The target is a flavodoxin-like domain-containing protein from Thermodesulfobacteriota, represented by this sequence: MKVLVTYFSQSGNTEKIAKAIYEEAAKAHTAELKKLEDVSPDEAAGYDVLFIGSPLHSANLAAPVKECLGALKPAAGRKMALFITHFAPAYPGQEMDEFAEPAKAACEKNGMEYKGCFDCQGYLADALHEMVKNKIGLDDEAWAGMVEQMTGRPNGEDEANAQAFAKTVLD

The starting design is a 75-residue minibinder: GKEEILEKLAKDFGPEAELAIEIVSSVLFGEEPPKDVTLEQIKSANRVINEGDIPPEVKKEAYKILFVPIERNVF

In silico complex, binder last:
């Protein structure tokens, strides 16, 4: 199959997962890895399988990702899967379903099969720590505990889980 | 037991403990975490979870749950 892995990423979390998915896809398929800004909606819809990655921004997919999904062209019989990185350790599956709705809607509109969503914790860039800590009013100990939970994420287990998800989508 | 933890939070902090009680109840009983909360409720919950008479392992899990409304409401 012809596979595109595309993503929006500012701090590298989503990019790390995109690379893991690409490595898995490339084992048995013709795969490409591209930043979302380098892919047109027409081009994206031309692949047999499309993996789209987004960080979570204000309880939504990133605006460029939502824009791409809304602009996709008809692609009957082709497949799409979503992957999301976020800062909380875990989200309830129903909340992930809410965040995935633009991808499900894009698939329905364009005749594509929605294959599901992978998600995992990432790391908030160090430069943003003081702003977020102060906005919430967290004391040093509580903030250090939250930082500890996201430190090193996405990790090797997250990457392996993303690859397992990609295998399921590509079967 | 588990109910006594929640009763003590309510007794010690009064109405300000409301979100913290929901979060700790989610940890203790596996209930769905709260979703649509205000920044002021998040701040109150943080203080109650930090200062309350809560077993350390429950407190750690409560902070994981609190992270969700923090991320949803504070970007």
């Amino acid at each position: 199959m012809k596979v595109l892995v595309t993503y929006f990423s500012q701090s590298g979390n989503t990019e790390k997962i995109a690379k893991a998915i690409y490595e898995e896809a490339a084992k048995a398929h013709t795969a490409e890895l591209k930043k979302l800004e380098d892919v047109s909606p027409d081009e994206a819809a031309g692949y047999d399988v499309l993996f789209i990655g987004s960080p979570l921004h204000s309880a939504n997919l990133a605006a460029p990702v939502k824009e791409c999904l809304g602009a996709l062209k008809p692609a009957a019989g082709r497949k799409m899967a979503l992957f999301i990185t976020h800062f909380a350790p875990a989200y309830p599956g129903q909340e992930m379903d809410e965040f995935a709705e633009p991808a499900k809607a894009a698939c329905e509109k364009n005749g594509m099969e929605y294959k599901g969503c992978f998600d995992c914790q990432g790391y908030l860039a160090d430069a943003l720590h003081e702003m977020v800590k102060n906005k919430i009013g967290l004391d040093d100990e509580a903030w250090a505990g939250m930082v500890e939970q996201m430190t090193g994420r996405p990790n090797g287990e997250d990457e392996a889980n993303a690859q397992a998800f990609a295998k399921t989508v590509l079967d | 037991g588990k109910e006594e933890i929640l009763e003590k939070l309510a007794k010690d902090f009064g109405p300000e403990a409301e979100l913290a009680i929901e979060i700790v109840s989610s940890v203790l009983f596996g209930e769905e975490p709260p979703k649509d909360v205000t920044l002021e409720q998040i701040k109150s919950a943080n203080r109650v979870i930090n200062e309350g008479d809560i077993p350390p392992e429950v407190k750690k899990e409560a902070y994981k749950i609190l992270f969700v409304p923090i991320e949803r409401n504070v970007f």

The site on the target combines loops, helices and a few strand residues. His86 leads into a loop running from Phe87 through Ala88, Pro89, Ala90 and Tyr91 to Pro92, followed by the acidic helical residues Glu95 and Glu98. Another stretch passes from helical Val132, Lys135 and Ile136, through a loop at Gly137, Leu138 and Asp139, to helical Ala142, Met146 and Met150. The target's Ser58 and Ala59 contribute a further loop.

All structures and binding outcomes described here come from computational prediction, and none has been measured. Each variant is compared with the template, the best design up to that point. The first template is the starting design, which cannot be placed reliably on the target.

## Variant 1: positions 43, 60 and 70

Serine in place of Lys43, alanine in place of Lys60 and arginine in place of Ile70 are predicted to make the design bind worse. The first edit lies in the binder's helix 3 and the others in helix 4. Neither design has a dependable pose, so contacts cannot explain the decline. The edits are dropped.

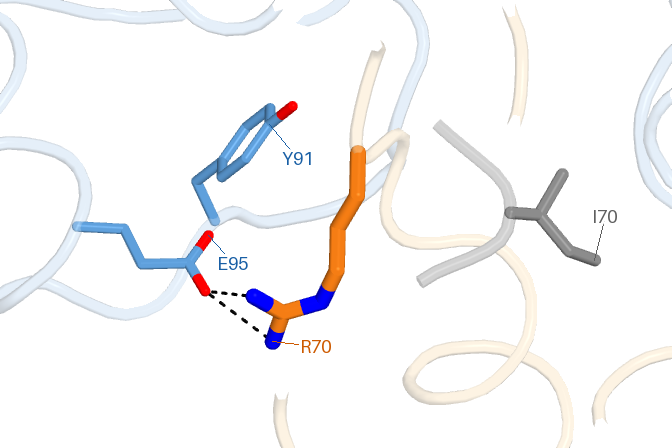
Arginine (orange) in place of binder Ile70 (gray), with target Tyr91 and Glu95 (blue) and the old binder overlaid on the new pose. These views use one predicted model apiece and draw its polar contacts as dashes; the text goes by what most predictions agree on, which may be fewer bonds.

## Variant 2: positions 43, 68 and 70

With glutamine in place of both Lys43 and Val68, and valine in place of Ile70, predicted binding falls. The binder's helix 3 loses a charge and helix 4 loses hydrophobic surface, but the pose remains uncertain and no single edit can be blamed. The template stands.

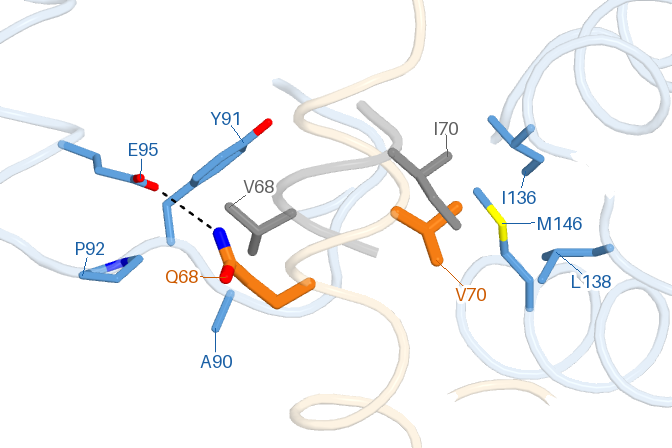
Glutamine and valine in place of binder Val68 and Ile70, with target residues including Tyr91, Ile136 and Met146.

## Variant 3: position 71

For the variant with leucine in place of Glu71, computed affinity declines. A hydrocarbon group replaces a carboxylate on helix 4, removing that side chain's ability to accept hydrogen bonds. No trustworthy pose shows whether this is the cause. Glu71 stays.

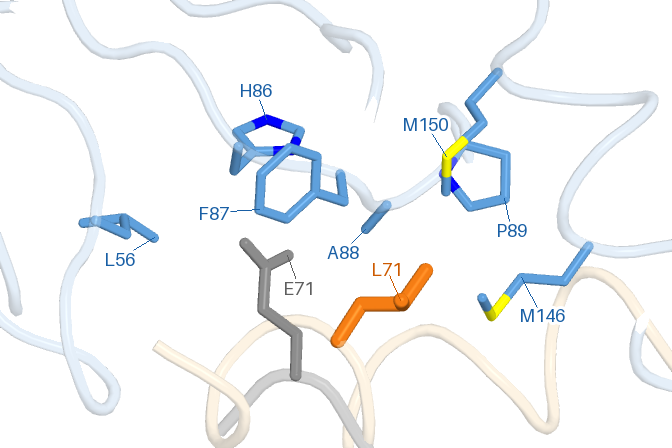
Leucine in place of binder Glu71, with target residues including His86, Phe87 and Ala88.

## Variant 4: positions 33, 43 and 71

When the binder takes arginine in place of Pro33, leucine in place of Lys43 and lysine in place of Glu71, its hold on the target is expected to weaken. The edits span a loop, helix 3 and helix 4, and shift the net charge in the positive direction. The placement is again too uncertain to interpret, and the starting design remains the template.

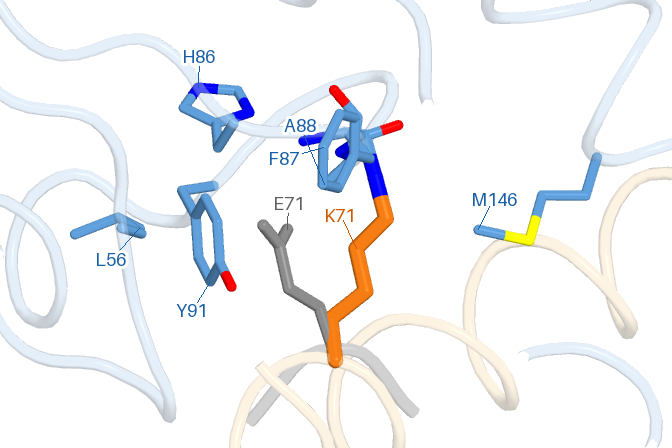
Lysine in place of binder Glu71, with target residues including His86, Phe87 and Tyr91.

## Variant 5: positions 39, 43 and 75

Modelling suggests that, with glutamate in place of Leu39, glutamine in place of Lys43 and leucine in place of Phe75, the binder gains a great deal of affinity. A well-defined pose now emerges. On helix 3, Glu39 forms a salt bridge with target Lys135, while Gln43 hydrogen-bonds to that lysine's backbone and rests against target Ile136. At the binder's C-terminus, Leu75 lies against target Phe87, Leu124 and Val132, and its backbone hydrogen-bonds to target Ser58.

Each new residue has a chemically suitable partner, so the gain cannot be assigned to any one of them. All three pass into the new template.

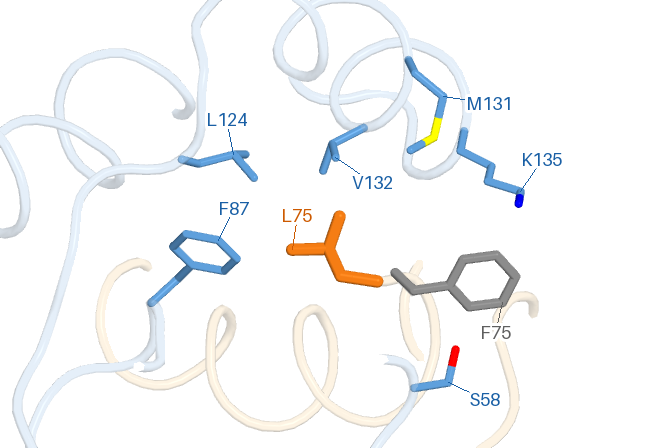
Leucine in place of binder Phe75, with target residues including Ser58, Phe87, Leu124 and Val132.

## Variant 6: positions 39, 68 and 71

Given leucine in place of Glu39, arginine in place of Val68 and aspartate in place of Glu71, the design is now predicted to bind far less readily. In the template, Glu39 pairs with target Lys135 and Val68 touches target Tyr91. Binder Glu71 lies along target His86 and Phe87, hydrogen-bonding to the backbone of Phe87 and Ala88. The variant has no reliable pose. A bulky charge at position 68 or a shorter reach at 71 could be responsible, but the effects are not separated. The template is kept.

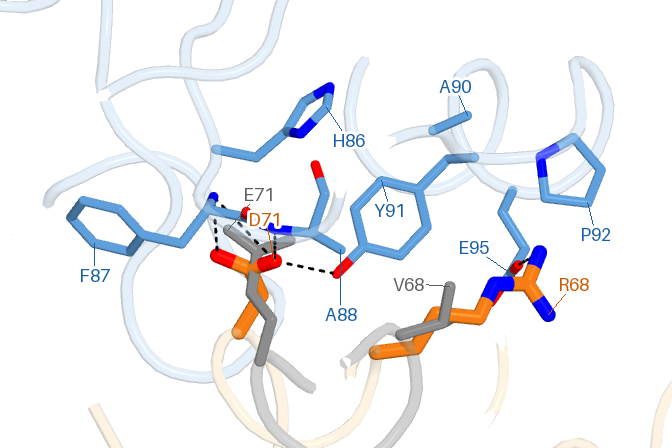
Aspartate and arginine in place of binder Glu71 and Val68, with target residues including Phe87, Ala88 and Tyr91.

## Variant 7: position 18

Alanine in place of Glu18 makes the design bind much worse in the model. Glu18 sits on the binder's helix 2 and has no consistent contact with the target, yet without it the pose becomes uncertain. The contacts do not explain this, although an effect on the binder's own fold is possible. Glu18 is retained.

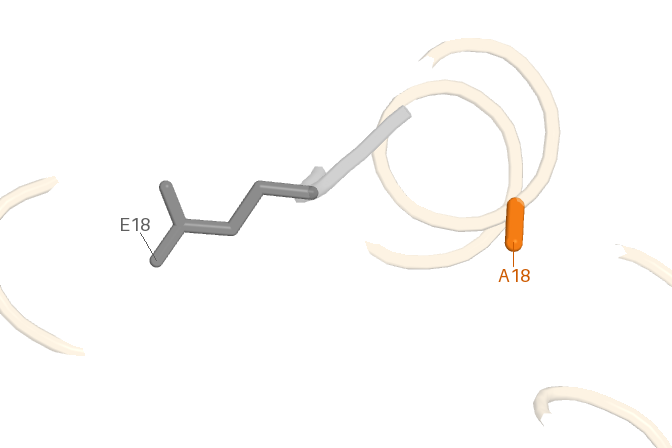
Alanine in place of binder Glu18, overlaid on the earlier design's pose, with no target residue near enough to draw.

## Variant 8: position 42

With threonine in place of Ile42, predicted binding falls sharply. In the template, this helix 3 isoleucine presses against target Ile136, whereas the variant cannot be positioned with confidence. Threonine is smaller and more polar, and probably makes a poor partner for that hydrophobic side chain. The edit is discarded.

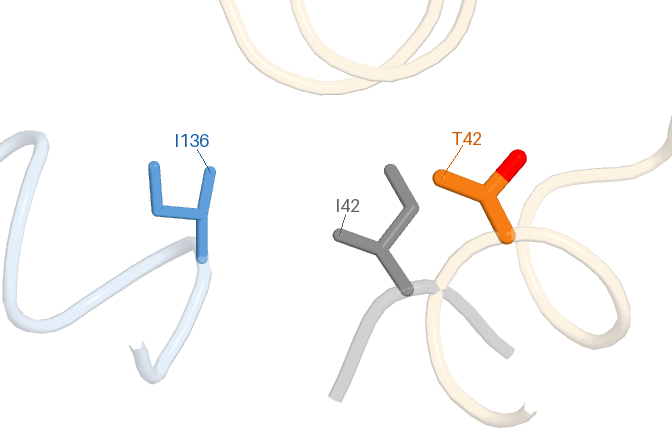
Threonine in place of binder Ile42, with target Ile136.

## Variant 9: position 67

For the variant with leucine in place of Phe67, modelled affinity declines. From helix 4, the phenylalanine reaches target Phe87, Ala88, Pro89, Met146 and Met150. Leucine keeps all of these except Phe87, suggesting that the larger aromatic ring fills this hydrophobic patch better. Elsewhere, binder Glu32 leaves target Gly93, and binder Arg72 gains a salt bridge to target Glu95 that does not make up the loss. Phe67 stays.

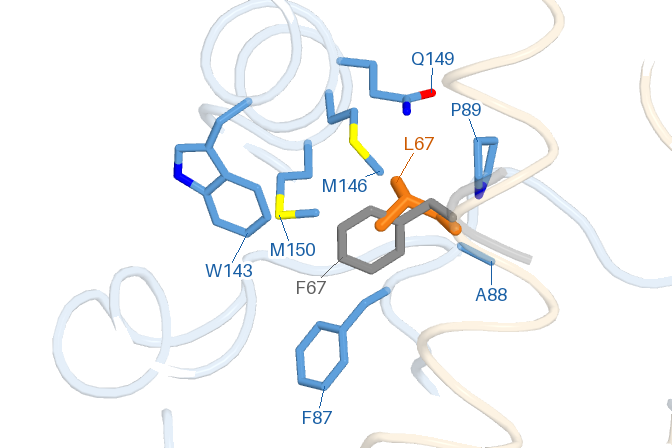
Leucine in place of binder Phe67, with target residues including Phe87, Pro89, Met146 and Met150.

## Variant 10: position 69

When lysine is put in place of Pro69, binding is expected to strengthen. The proline has no persistent target contact, and the lysine only grazes target Glu95. More changes nearby: binder Arg72 forms a salt bridge with Glu95, and binder Val74 settles against target Lys135 and Ile136. Meanwhile, binder Glu32, Arg72 and Leu75 lose contact with target Gly93, Phe99 and Leu124, respectively.

Proline interrupts helical hydrogen bonding, so its removal may let the end of helix 4 sit better, and a positive charge may suit the acidic neighbourhood. Lys69 joins the template.

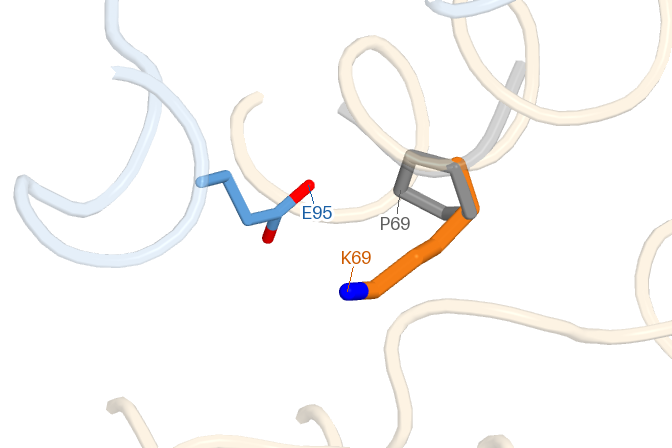
Lysine in place of binder Pro69, with target Glu95.

## Variant 11: position 46

Modelling suggests that, with methionine in place of Asn46, the binder loses much of its affinity. On helix 3, Asn46 fits against target Ile136 and Leu138 and hydrogen-bonds to the backbone of Gly137 between them. Methionine cannot supply that bond and instead meets target Leu138 and Ala142, while binder Ile42 also parts from Ile136. The short amide may therefore help to position the helix against this loop. The template is unchanged.

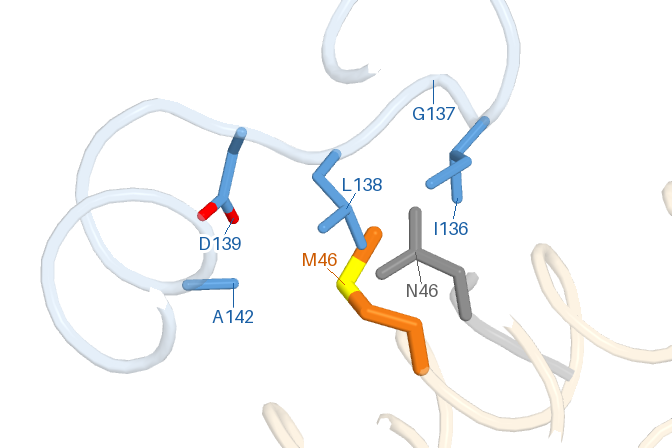
Methionine in place of binder Asn46, with target residues including Ile136, Gly137, Leu138 and Ala142.

## Variant 12: position 39

Given leucine in place of Glu39, the design is now predicted to bind more readily. This return to the starting residue gives up the salt bridge with target Lys135 but keeps the packing, plausibly against the hydrocarbon part of the lysine. The gain comes even though binder Lys64 and Leu75 lose contact with target Gln149 and Val132, respectively, so the contacts alone do not explain it. Possibly the salt bridge does not repay the cost of stripping water from glutamate.

Leu39 is carried forward. In hindsight, the gain in variant 5 and the loss in variant 6 probably arise from edits at positions other than 39.

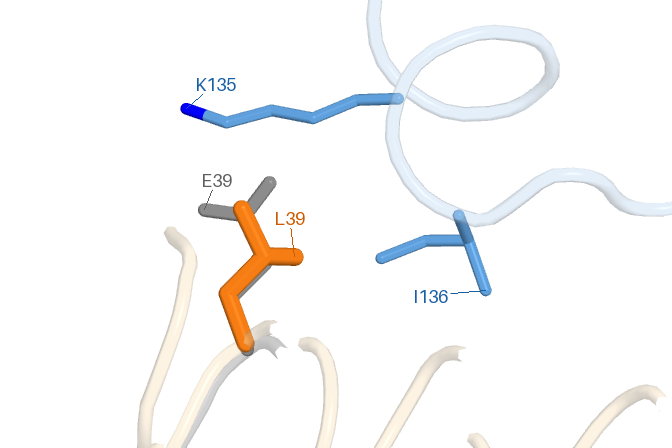
Leucine in place of binder Glu39, with target Lys135 and Ile136.

## Variant 13: positions 46, 67 and 71

Serine in place of Asn46, glycine in place of Phe67 and aspartate in place of Glu71 are predicted to make the design bind far worse. Binder Ser46 lacks the bond to target Gly137 and merely brushes Leu138, Asp139 and Ala142. Binder Gly67 vacates the hydrophobic patch. Asp71 preserves hydrogen bonds to target Tyr91 and the Phe87 backbone, but not to the Ala88 backbone. Binder Ile42 again leaves target Ile136, although Leu39 and Gln43 make new contacts there. Any of the three shortened side chains could contribute, and none is kept.

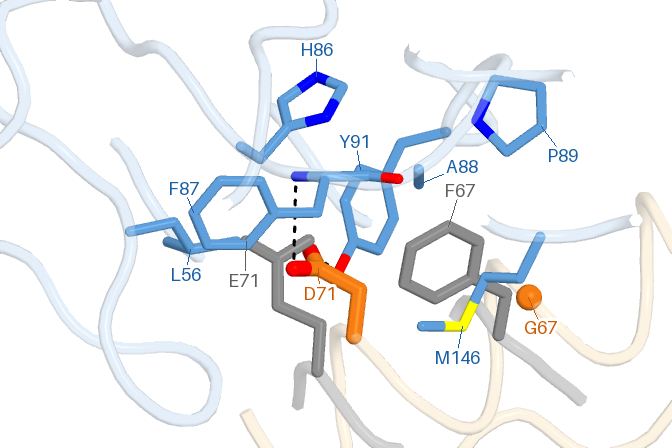
Aspartate and glycine in place of binder Glu71 and Phe67, with target residues including Phe87, Ala88, Tyr91 and Met146.

## Variant 14: position 70

With threonine in place of Ile70, computed binding falls steeply. This helix 4 isoleucine spans target Ile136 and Met146, whereas threonine reaches only Ile136. Binder Asn46 also shifts its hydrogen bond from the backbone of target Gly137 to that of Ile136. A larger, nonpolar side chain appears better able to bridge these parts of the site, and Ile70 remains.

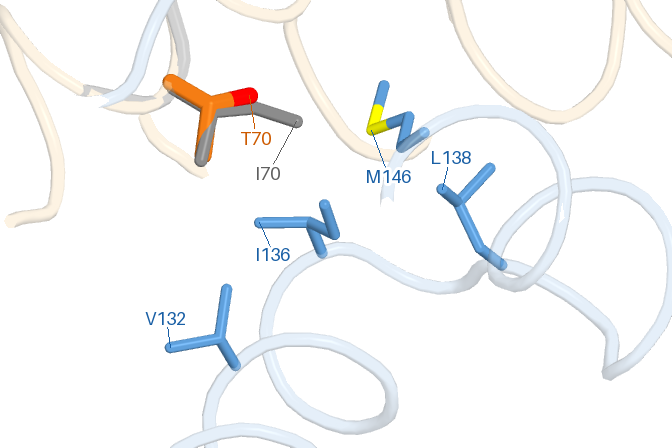
Threonine in place of binder Ile70, with target Val132, Ile136, Leu138 and Met146.

## Variant 15: position 71

For the variant with phenylalanine in place of Glu71, predicted affinity declines greatly. The template's glutamate hydrogen-bonds to target Tyr91 and to the backbone of Phe87 and Ala88. A phenyl ring cannot replace these bonds, and the variant has no dependable pose. Despite its aromatic neighbours, the position seems to call for a hydrogen-bond acceptor, consistent with variants 3 and 4. Glu71 is kept.

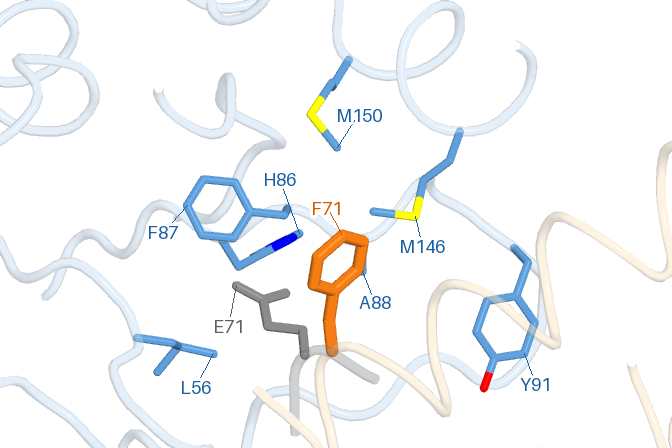
Phenylalanine in place of binder Glu71, with target residues including His86, Phe87, Ala88 and Tyr91.

## Variant 16: position 46

When glutamine is put in place of Asn46, binding is expected to weaken greatly. The amide, now one methylene farther out, bonds to the backbone of target Asp139 instead of Gly137 and trades contact with Ile136 for Ala142. Along helix 3, Leu39 moves from target Lys135 to Ile136, the hydrogen bond from Gln43 moves likewise, and Ile42 loses Ile136. Length thus appears to matter as well as polarity. The template stands.

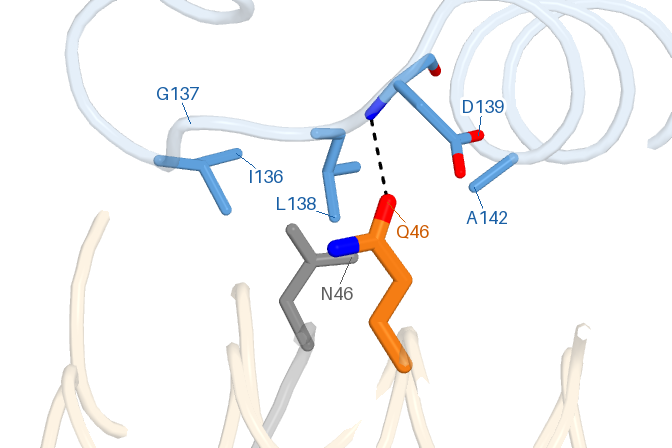
Glutamine in place of binder Asn46, with target residues including Gly137, Leu138 and Asp139.

## Variant 17: position 39

Modelling suggests that, with arginine in place of Leu39, the binder suffers a large loss of affinity. Where leucine rests against target Lys135, arginine hydrogen-bonds to its backbone. Binder Gln43 gives up its own bond there for the backbone of target Ile136, and both Gln43 and Ile42 lose their packing against that isoleucine. Arginine may displace Gln43, and its charge may be unfavourable beside a lysine. Leu39 stays.

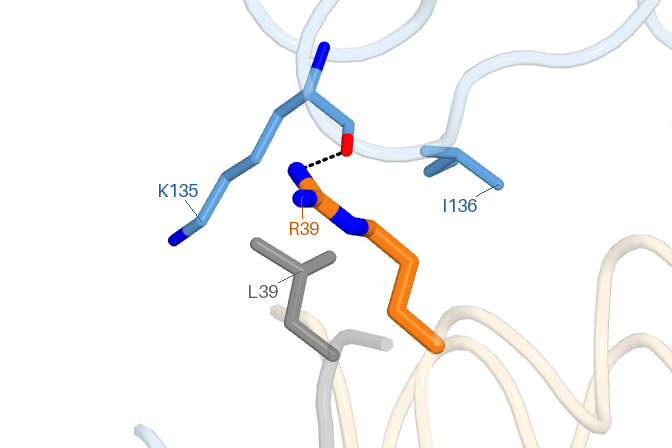
Arginine in place of binder Leu39, with target Lys135 and Ile136.

## Variant 18: position 46

Given leucine in place of Asn46, the design is now predicted to bind much less readily. Leucine is roughly asparagine's shape, but it touches only target Leu138 and cannot bond to Gly137. Binder Leu39 and Gln43 lose their interactions with target Lys135, and Ile42 again leaves target Ile136. Together with the methionine, serine and glutamine variants, this suggests that the position needs both an amide and the appropriate reach. The edit is dropped.

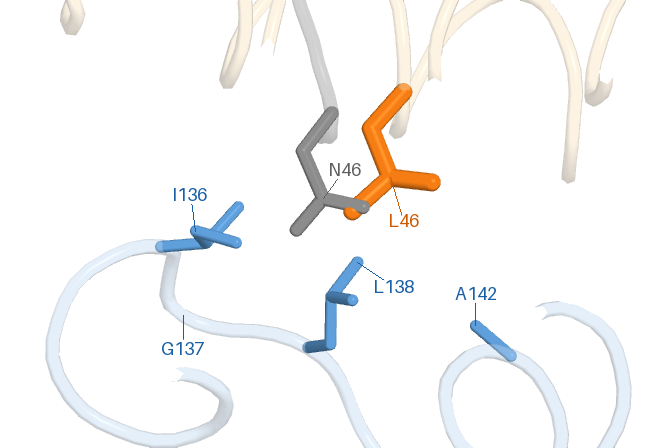
Leucine in place of binder Asn46, with target Ile136, Gly137, Leu138 and Ala142.

## The resulting design

The best design overall is variant 12: GKEEILEKLAKDFGPEAELAIEIVSSVLFGEEPPKDVTLEQIQSANRVINEGDIPPEVKKEAYKILFVKIERNVL

It carries glutamine in place of Lys43, lysine in place of Pro69 and leucine in place of Phe75. Its interface is modelled with confidence, and it is predicted to bind far better than the starting design.

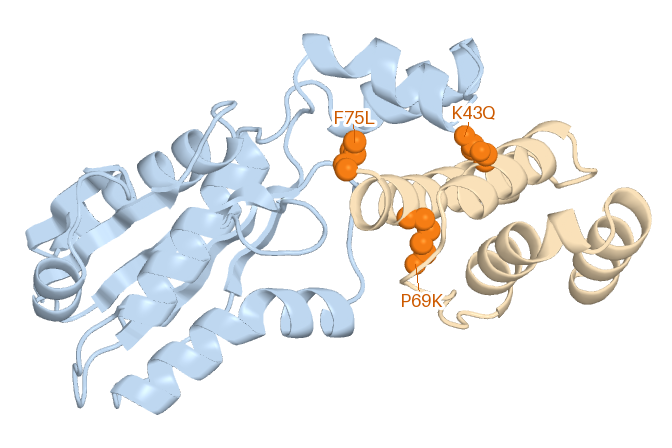
The whole final complex, with the target pale blue, the binder pale orange and the side chains that differ from the start as orange spheres.

The predictions favour an interface carried by helices 3 and 4. On helix 3, facing the target from Lys135 to Leu138, they prefer leucine to either charged residue tried at 39, hydrophobic isoleucine at 42, and asparagine at 46 to reach the backbone of target Gly137. Gln43 and the terminal Leu75 add hydrogen bonds to target Lys135 and Ser58, although neither edit is tested alone.

On helix 4, they favour an aromatic ring at 67 for the patch around target Phe87 and Met146, isoleucine at 70 between target Ile136 and Met146, and glutamate at 71 for the backbone of target Phe87 and Ala88. Lysine is preferred to proline at 69, with nearby Arg72 pairing with target Glu95 and Glu98.

The predictions argue against shrinking the hydrophobic side chains at 42, 67 and 70, changing the length or polarity of those at 46 and 71, and assuming that a residue without lasting target contacts, such as binder Glu18, can be changed freely.